# Nanobody variants against a Campylobacter type II secretion system protein

The target is a type II secretion system protein from Campylobacter, possibly a single domain of it.

Target sequence: MNFNDILAGLGYTPNDALVDQAKRILSNADLDDAKISHILALNEKLKVFSGFVAMSNSEDVFKIKCESASKEDKDGFNDLVKEWASKYRFKVKKLDGKETYYVLGWE

Starting nanobody, numbered sequentially: QVQLVESGGGLVQAGGSLRLSCAASGRTFRIYTMAWFRQAPGKEREFVAAVTNDGSTEYADSVKGRFTISRDNAKNTVFLQMNSLKPEDTAVYYCAAELLNRGGLDDFSEAYWGQGTQVTVSS

Structure prediction before any mutation:
Amino acid sequence: MNFNDILAGLGYTPNDALVDQAKRILSNADLDDAKISHILALNEKLKVFSGFVAMSNSEDVFKIKCESASKEDKDGFNDLVKEWASKYRFKVKKLDGKETYYVLGWE
Amino acid sequence: QVQLVESGGGLVQAGGSLRLSCAASGRTFRIYTMAWFRQAPGKEREFVAAVTNDGSTEYADSVKGRFTISRDNAKNTVFLQMNSLKPEDTAVYYCAAELLNRGGLDDFSEAYWGQGTQVTVSS
């Protein structure tokens, strides 16, 4: 899968720095084309709960974040991320006190 | 993870109606796209109808106007109301739950599936 297509699928306008960042993230989490496809599909499904997948500003990881203040959206968001990670065997870490997960890899 | 159990199948005369139900177990029913597929003897399984977690629906052309899919998230149940039944609707009907819709609403390649319920439409 083309890095420009991955970045565009996540809502970025690709450039060399973003491509380099994406390369590091894919390598760090050992993400192949099948895993990337599941991440992009998660990004689309998250929209119903005001969630999204993005590249972290502070670590070379993908993050999954919800920006809704609604308890209903937050609950649906968390349920979706947990079920997604379980079904497709992603390793995720929820950040304490935040509606944010880091994607660390897969099992 | 979700387990699916279909019910409501049976024998019905052409022009009649049936209502299929699919009970989902598990706490996360509302995050799935739910669908009905069917398989007639000697044929490949075919898409019938789907309803997303936000309520959008899609139907196969062969059932539009006759079948209605609906869901009740409080009861973890999806329904298929089948009206104006024809002998060619005879099939085993399967309930399916798809977490991600990567290939569109009719792509259930990674879905959880029920065991099916038989619908037989006699002339």

All structures and binding changes described here are computed predictions, not observations.

## CDR3 and CDR1 along the target helices

The first variant changes the binder from N to L at position 101 and L to G at 105, both in CDR3. N101 grazes target K45, while L105 has no steady contact. Binding is predicted to be stronger than that of the starting design, and the variant becomes the current lead. L101 only brushes target A41 and G105 makes no steady contact, so the benefit may be indirect. Binder E98 gains a salt bridge to target K87 and binder L100 reaches target L42, suggesting a resettled loop, although hydrogen bonds from binder R102 and E110 are lost.

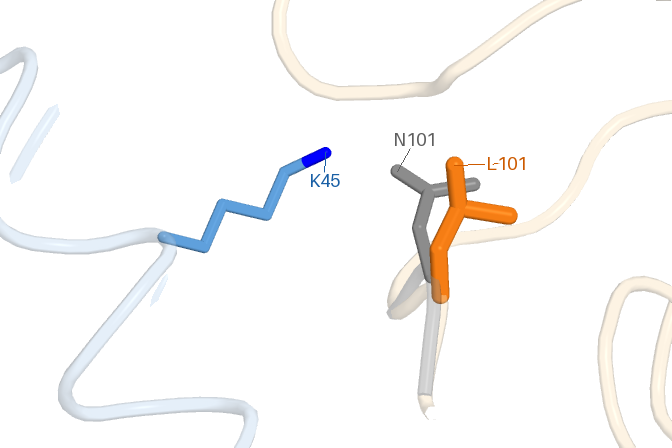
N to L at position 101 near target K45, with the old side chain gray, the new one orange and target residues blue. Dashes in these pictures mark polar contacts in a single prediction; the text goes by what most predictions agree on, which may be fewer bonds.

Next come I to V at position 31, in CDR1, and R to F at 102. I31 makes a backbone hydrogen bond to target K45 and packs against target F49, D79, L80 and E83; R102 lies against target S37 and H38. Together these changes would probably improve binding, and both are carried forward. V31 keeps the hydrogen bond and sits among target K45, V48, F49 and L80, while F102 adds target A41. Binder R27 gains a salt bridge to target D75, and binder T28 meets target L80. The smaller valine may let CDR1 settle, and phenylalanine may suit an uncharged patch, but their contributions are not separated.

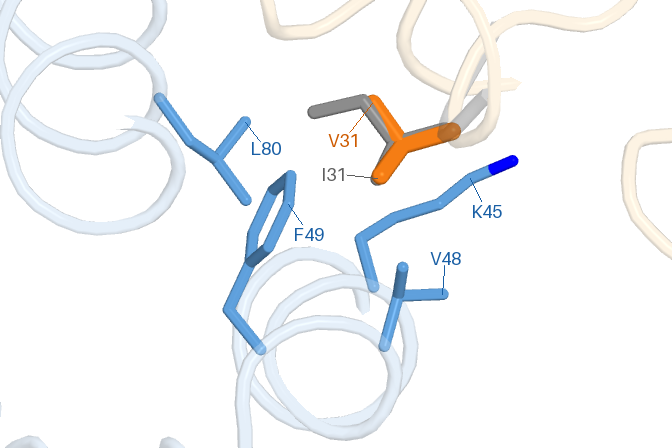
I to V at position 31 with target K45, V48, F49 and L80, the old binder overlaid on the new pose.

R to M at position 30 is paired with F to Y at 102. R30 packs against target V48 and F49, hydrogen-bonds to the V48 backbone and forms a salt bridge with target D73; F102 covers target S37, H38 and A41. The calculation predicts greatly weakened binding. M30 retains only target F49, and Y102 has no steady contact. The added hydroxyl may be hard to accommodate, though the losses at position 30 could also matter.

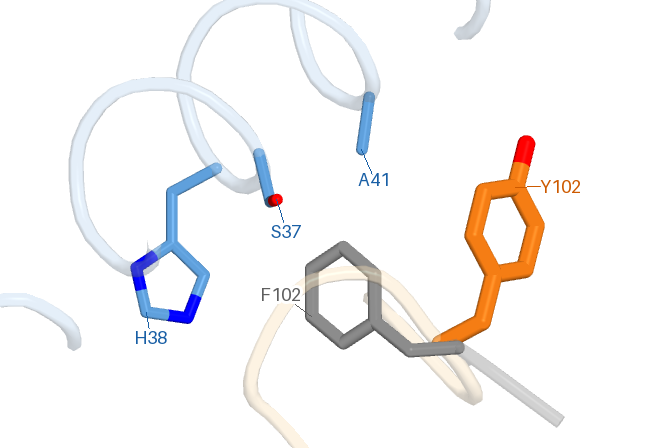
F to Y at position 102 with target S37, H38 and A41.

Another variant carries T to Y at position 28 and E to M at 98. T28 nestles against target D79, L80 and E83, hydrogen-bonding to the last, and E98 pairs with target K87. This is predicted to be a far worse binder than the current lead. No reliable bound structure emerges. Tyrosine may crowd the helix, and methionine cannot form a salt bridge.

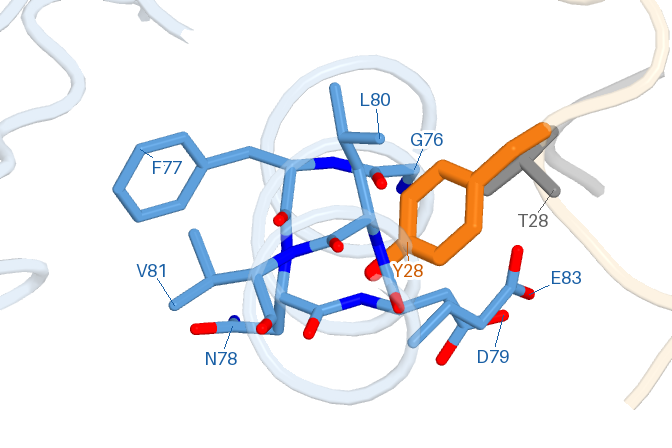
T to Y at position 28, overlaid on the earlier pose, with target D79, L80 and E83.

## The CDR3 leucines and their surroundings

L to A at position 99 accompanies L to F at 100. L99 rests on target L80 and W84. L100 contacts target H38, A41, K45 and Y88, with a backbone hydrogen bond to Y88. The computed result is much weaker binding. A99 merely skims target K45, while F100 lies against target L42, L80, W84 and Y88, and binder F102 loses target H38. The ring appears to shift into space vacated at position 99 without replacing the fit of the two leucines.

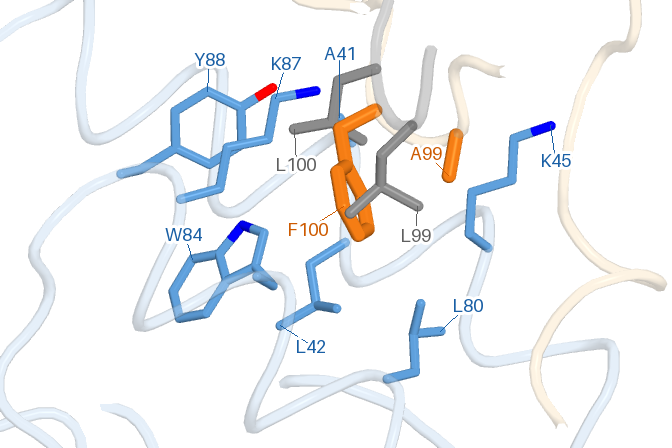
L to A at position 99 and L to F at 100 with target L42, K45, L80, W84 and Y88.

E to M at position 98 is now combined with L to A at 100, altering the partner of target K87 and the leucine between target H38 and Y88. In brief, the prediction is far worse. The binder cannot be placed with confidence, plausibly because a charge pair and substantial nonpolar packing disappear together.

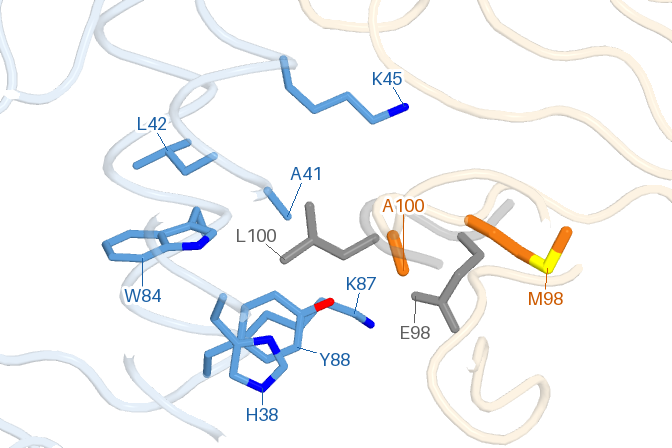
E to M at position 98 and L to A at 100 with target H38, A41, K87 and Y88.

R to W at position 30 and L to F at 100 put aromatic rings in place of residues that touch target V48, F49 and D73, and target H38, A41, K45 and Y88, respectively. Predicted binding is much weaker than that of the current lead. The bound arrangement is uncertain, so crowding by either ring is only a possible explanation.

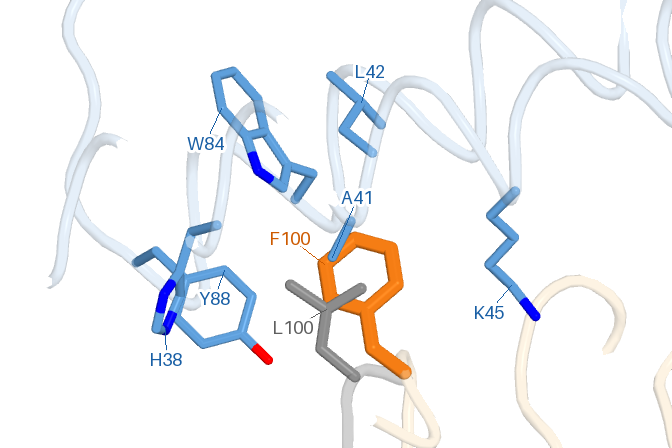
L to F at position 100 with target H38, A41, K45 and Y88.

The next variant has R to F at position 27, L to Y at 100 and A to H at 111. R27 forms salt bridges with target D75 and D79, though it also lies near the like-charged target K71. L100 has the contacts just described, and A111 grazes target K87. These changes would probably compromise binding severely. No dependable pose is found; lost charge pairing and extra bulk at position 100 are both plausible causes.

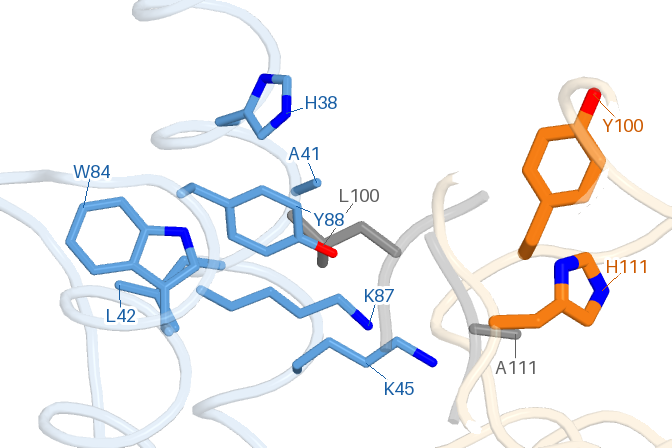
L to Y at position 100 and A to H at 111, overlaid on the earlier pose, with target H38, K87 and Y88.

## CDR1 near target V48 and F49, with changes in CDR3

R to D at position 30 reverses the charge facing target D73, while F to I at 102 replaces the ring on target S37, H38 and A41. The pair is predicted to weaken binding. D30 scarcely reaches target V48, and I102 keeps target S37 and H38 but loses A41. A carboxylate probably suits the nonpolar V48 and F49 patch poorly, and isoleucine covers less surface than phenylalanine.

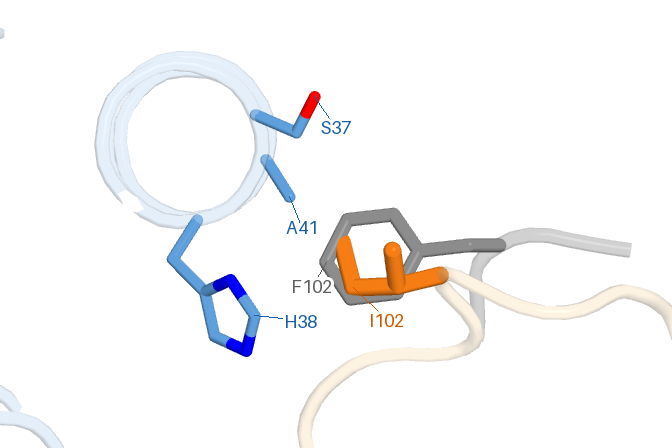
F to I at position 102 with target S37, H38 and A41.

R to F at position 30 is tested with L to G at 99. The old side chains pack against target V48 and F49, and target L80 and W84, respectively. The variant is expected to bind far less well than the current lead. Its placement is unresolved, but glycine removes a hydrophobic side chain and may loosen CDR3.

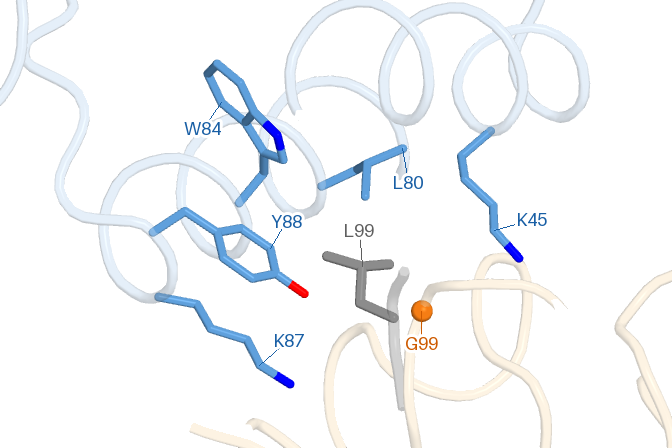
L to G at position 99, overlaid on the earlier pose, with target L80 and W84.

R to V at position 30 comes with T to D at 33 and D to T at 106. R30 contacts target V48, F49 and D73, T33 brushes target K45, and D106 has no steady partner. The computed result is tighter binding, making this the current lead. V30 keeps the packing on target V48 and F49, D33 forms a salt bridge with target K45, and T106 still makes no steady contact. The new charge pair is a likely contributor, although it is not tested alone. The arginine's polar contacts appear dispensable here, so their loss may not explain the earlier results at position 30.

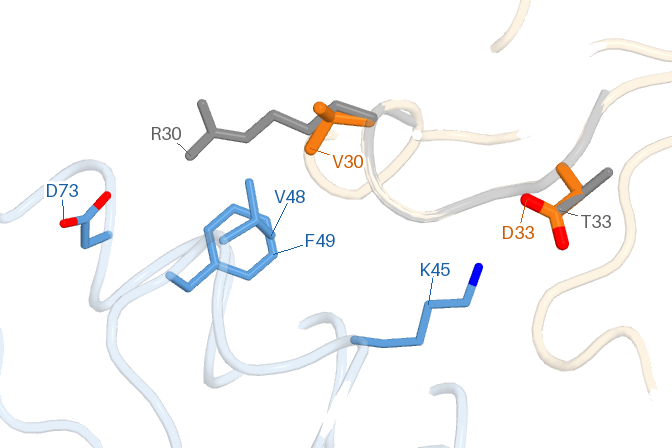
R to V at position 30 and T to D at 33 with target K45, V48, F49 and D73.

V to I at position 31 and F to R at 102 restore the starting residues. V31 touches target K45, F49 and L80, and F102 touches target S37, H38 and A41. The predicted verdict is much worse. I31 again leans toward target D79 and E83, and R102 hardly meets target H38. Binder R27 loses target D75, and binder T28 loses target L80. This mirrors the earlier gain and supports V31 and F102 as a pair.

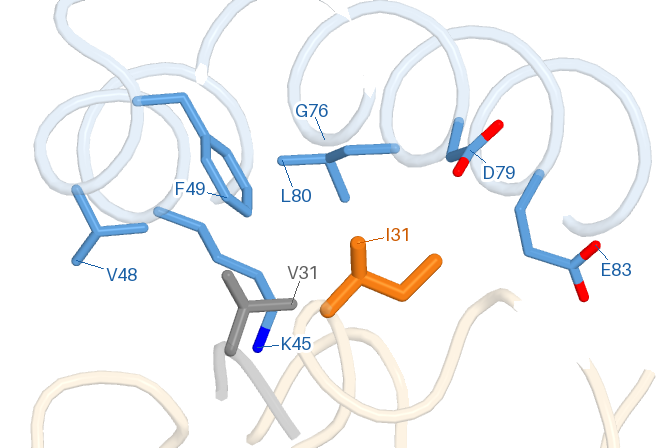
V to I at position 31 with target K45, F49, D79, L80 and E83.

## Contacts around target D75 to Y88

Y to A at position 32 is joined by L to V at 100. Y32 hydrogen-bonds to target E83, and L100 packs against target H38, A41, K45 and Y88. Modelled binding is far weaker than that of the current lead. A32 only grazes target K45. V100 remains well surrounded, but binder L99 leaves target L80 and W84, and binder E98 loses its salt bridge. The shorter side chains may shift the loops at their neighbours' expense.

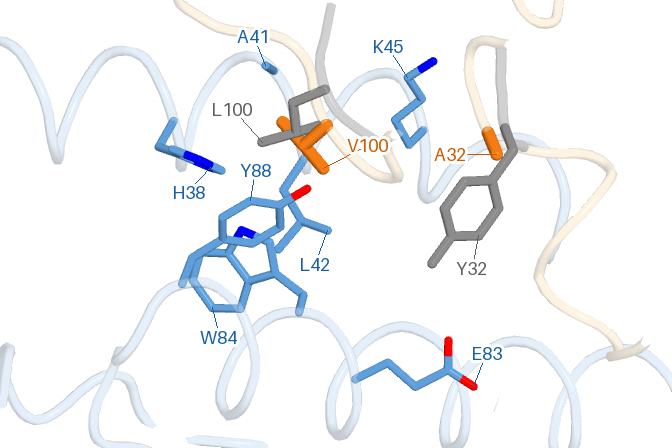
Y to A at position 32 and L to V at 100 with target H38, K45, E83, W84 and Y88.

Another variant combines R to H at position 27, V to W at 30 and, in CDR2, N to S at 53. R27 pairs with target D75 and D79, V30 rests on target V48 and F49, and N53 skims target K45. Binding would probably suffer greatly. H27 has no steady contact, W30 moves to target D75, G76 and D79, and S53 stays peripheral. The tryptophan's new hydrogen bond to D79 seems not to offset the lost salt bridges and nonpolar packing.

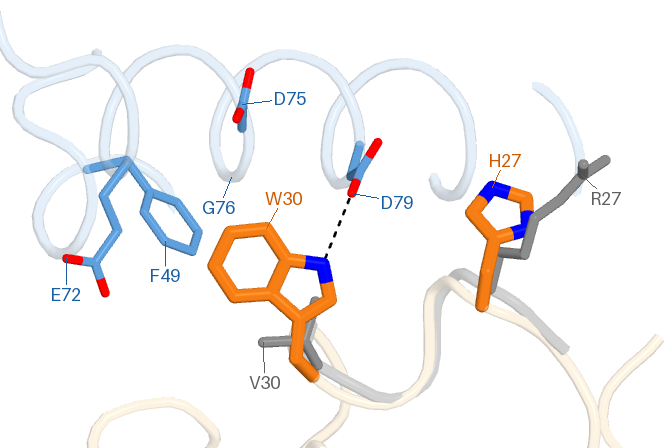
R to H at position 27 and V to W at 30 with target F49, D75, G76 and D79, the old binder overlaid on the new pose.

E to T at position 110 is paired with Y to H at 112. E110 makes a backbone hydrogen bond to target K87, and Y112 leans on the same lysine. Binding is predicted to be about unchanged, and the current lead is retained. T110 preserves the backbone bond, which needs no particular side chain. H112 has no steady contact, suggesting that the tyrosine's packing adds little.

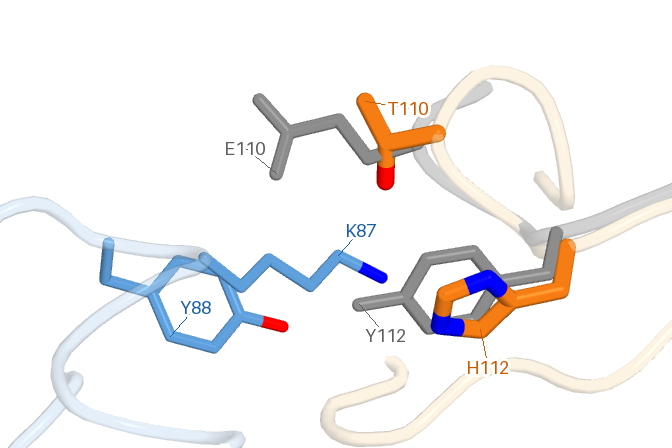
E to T at position 110 and Y to H at 112 with target K87 and Y88.

L to F at position 99 and L to E at 100 replace the leucines on target L80 and W84 and on target H38, A41, K45 and Y88. This is predicted to be a much poorer binder than the current lead. F99 spreads onto target E83, K87 and Y88, and E100 hydrogen-bonds to target H38 and Y88, but binder V30 and V31 lose target F49. The ring may displace CDR1, and partly burying a carboxylate is probably costly despite its hydrogen bonds.

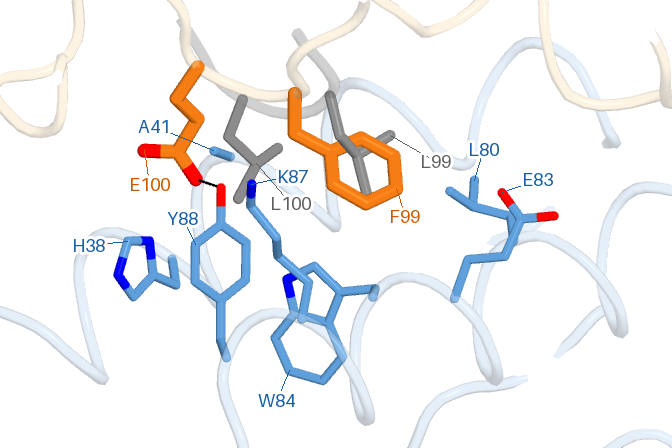
L to F at position 99 and L to E at 100 with target H38, L80, W84 and Y88.

T to D at position 28 and Y to D at 32 change residues that both hydrogen-bond to target E83. The calculation gives much weaker binding. No trustworthy complex results, possibly because the new carboxylates are repelled by target D79 and E83.

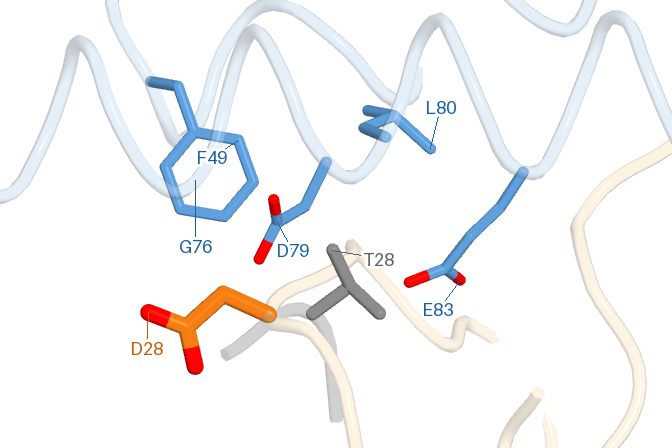
T to D at position 28, overlaid on the earlier pose, with target D79, L80 and E83.

L to F at position 99 is also tested with L to N at 100, again replacing the leucines that cover target L80, W84 and Y88. Summed up, the prediction is far worse. F99 packs against those residues, but N100 barely reaches target H38, A41 and Y88, so a neutral polar group seems no remedy. As in the other F99 variant, binder R27 loses its salt bridge to target D75 and binder V30 loses target F49, consistent with the ring disturbing CDR1.

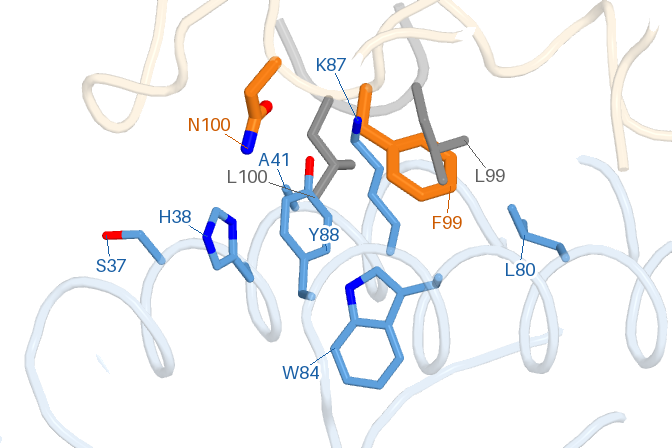
L to F at position 99 and L to N at 100 with target H38, A41, L80, W84 and Y88.

## The overall interface

The best design carries V30, V31, D33, L101, F102, G105 and T106. It has a confidently modelled interface and is predicted to bind far better than the starting nanobody.

Final sequence: QVQLVESGGGLVQAGGSLRLSCAASGRTFVVYDMAWFRQAPGKEREFVAAVTNDGSTEYADSVKGRFTISRDNAKNTVFLQMNSLKPEDTAVYYCAAELLLFGGGTDFSEAYWGQGTQVTVSS

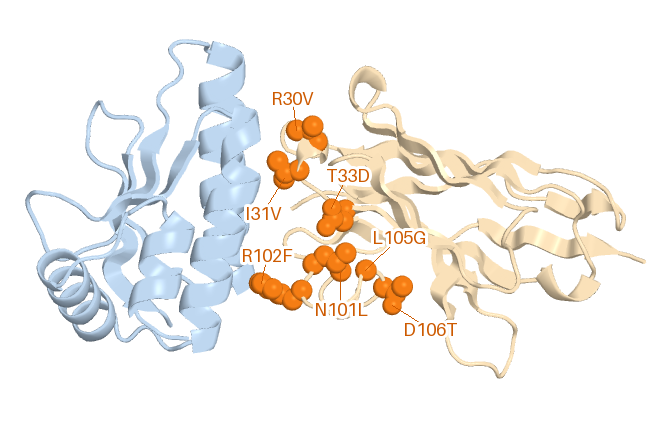
The final complex, with the target pale blue, the binder pale orange and side chains that differ from the start as orange spheres.

Because changes always come in combination, preferences at single positions remain inferences. The predictions favor a nonpolar centre of closely matched size: binder L99 on target L80 and W84, binder L100 between target H38, A41, K45 and Y88, and binder F102 over target S37, H38 and A41. In CDR1, they favor compact valines at positions 30 and 31 against the patch around target F49.

Around this centre, they favor complementary charges: binder R27 for target D75 and D79, binder D33 for target K45, and binder E98 for target K87. Binder T28 and Y32 supply neutral hydrogen-bond donors to target E83, while positions 110 and 112 appear more tolerant.

The predictions argue against large rings at binder positions 28 and 30, acidic side chains facing target D79 and E83, and removing the charge at positions 27 or 98. They also disfavor shrinking or enlarging either central leucine, or placing a polar side chain at position 100, even when the replacement makes new contacts.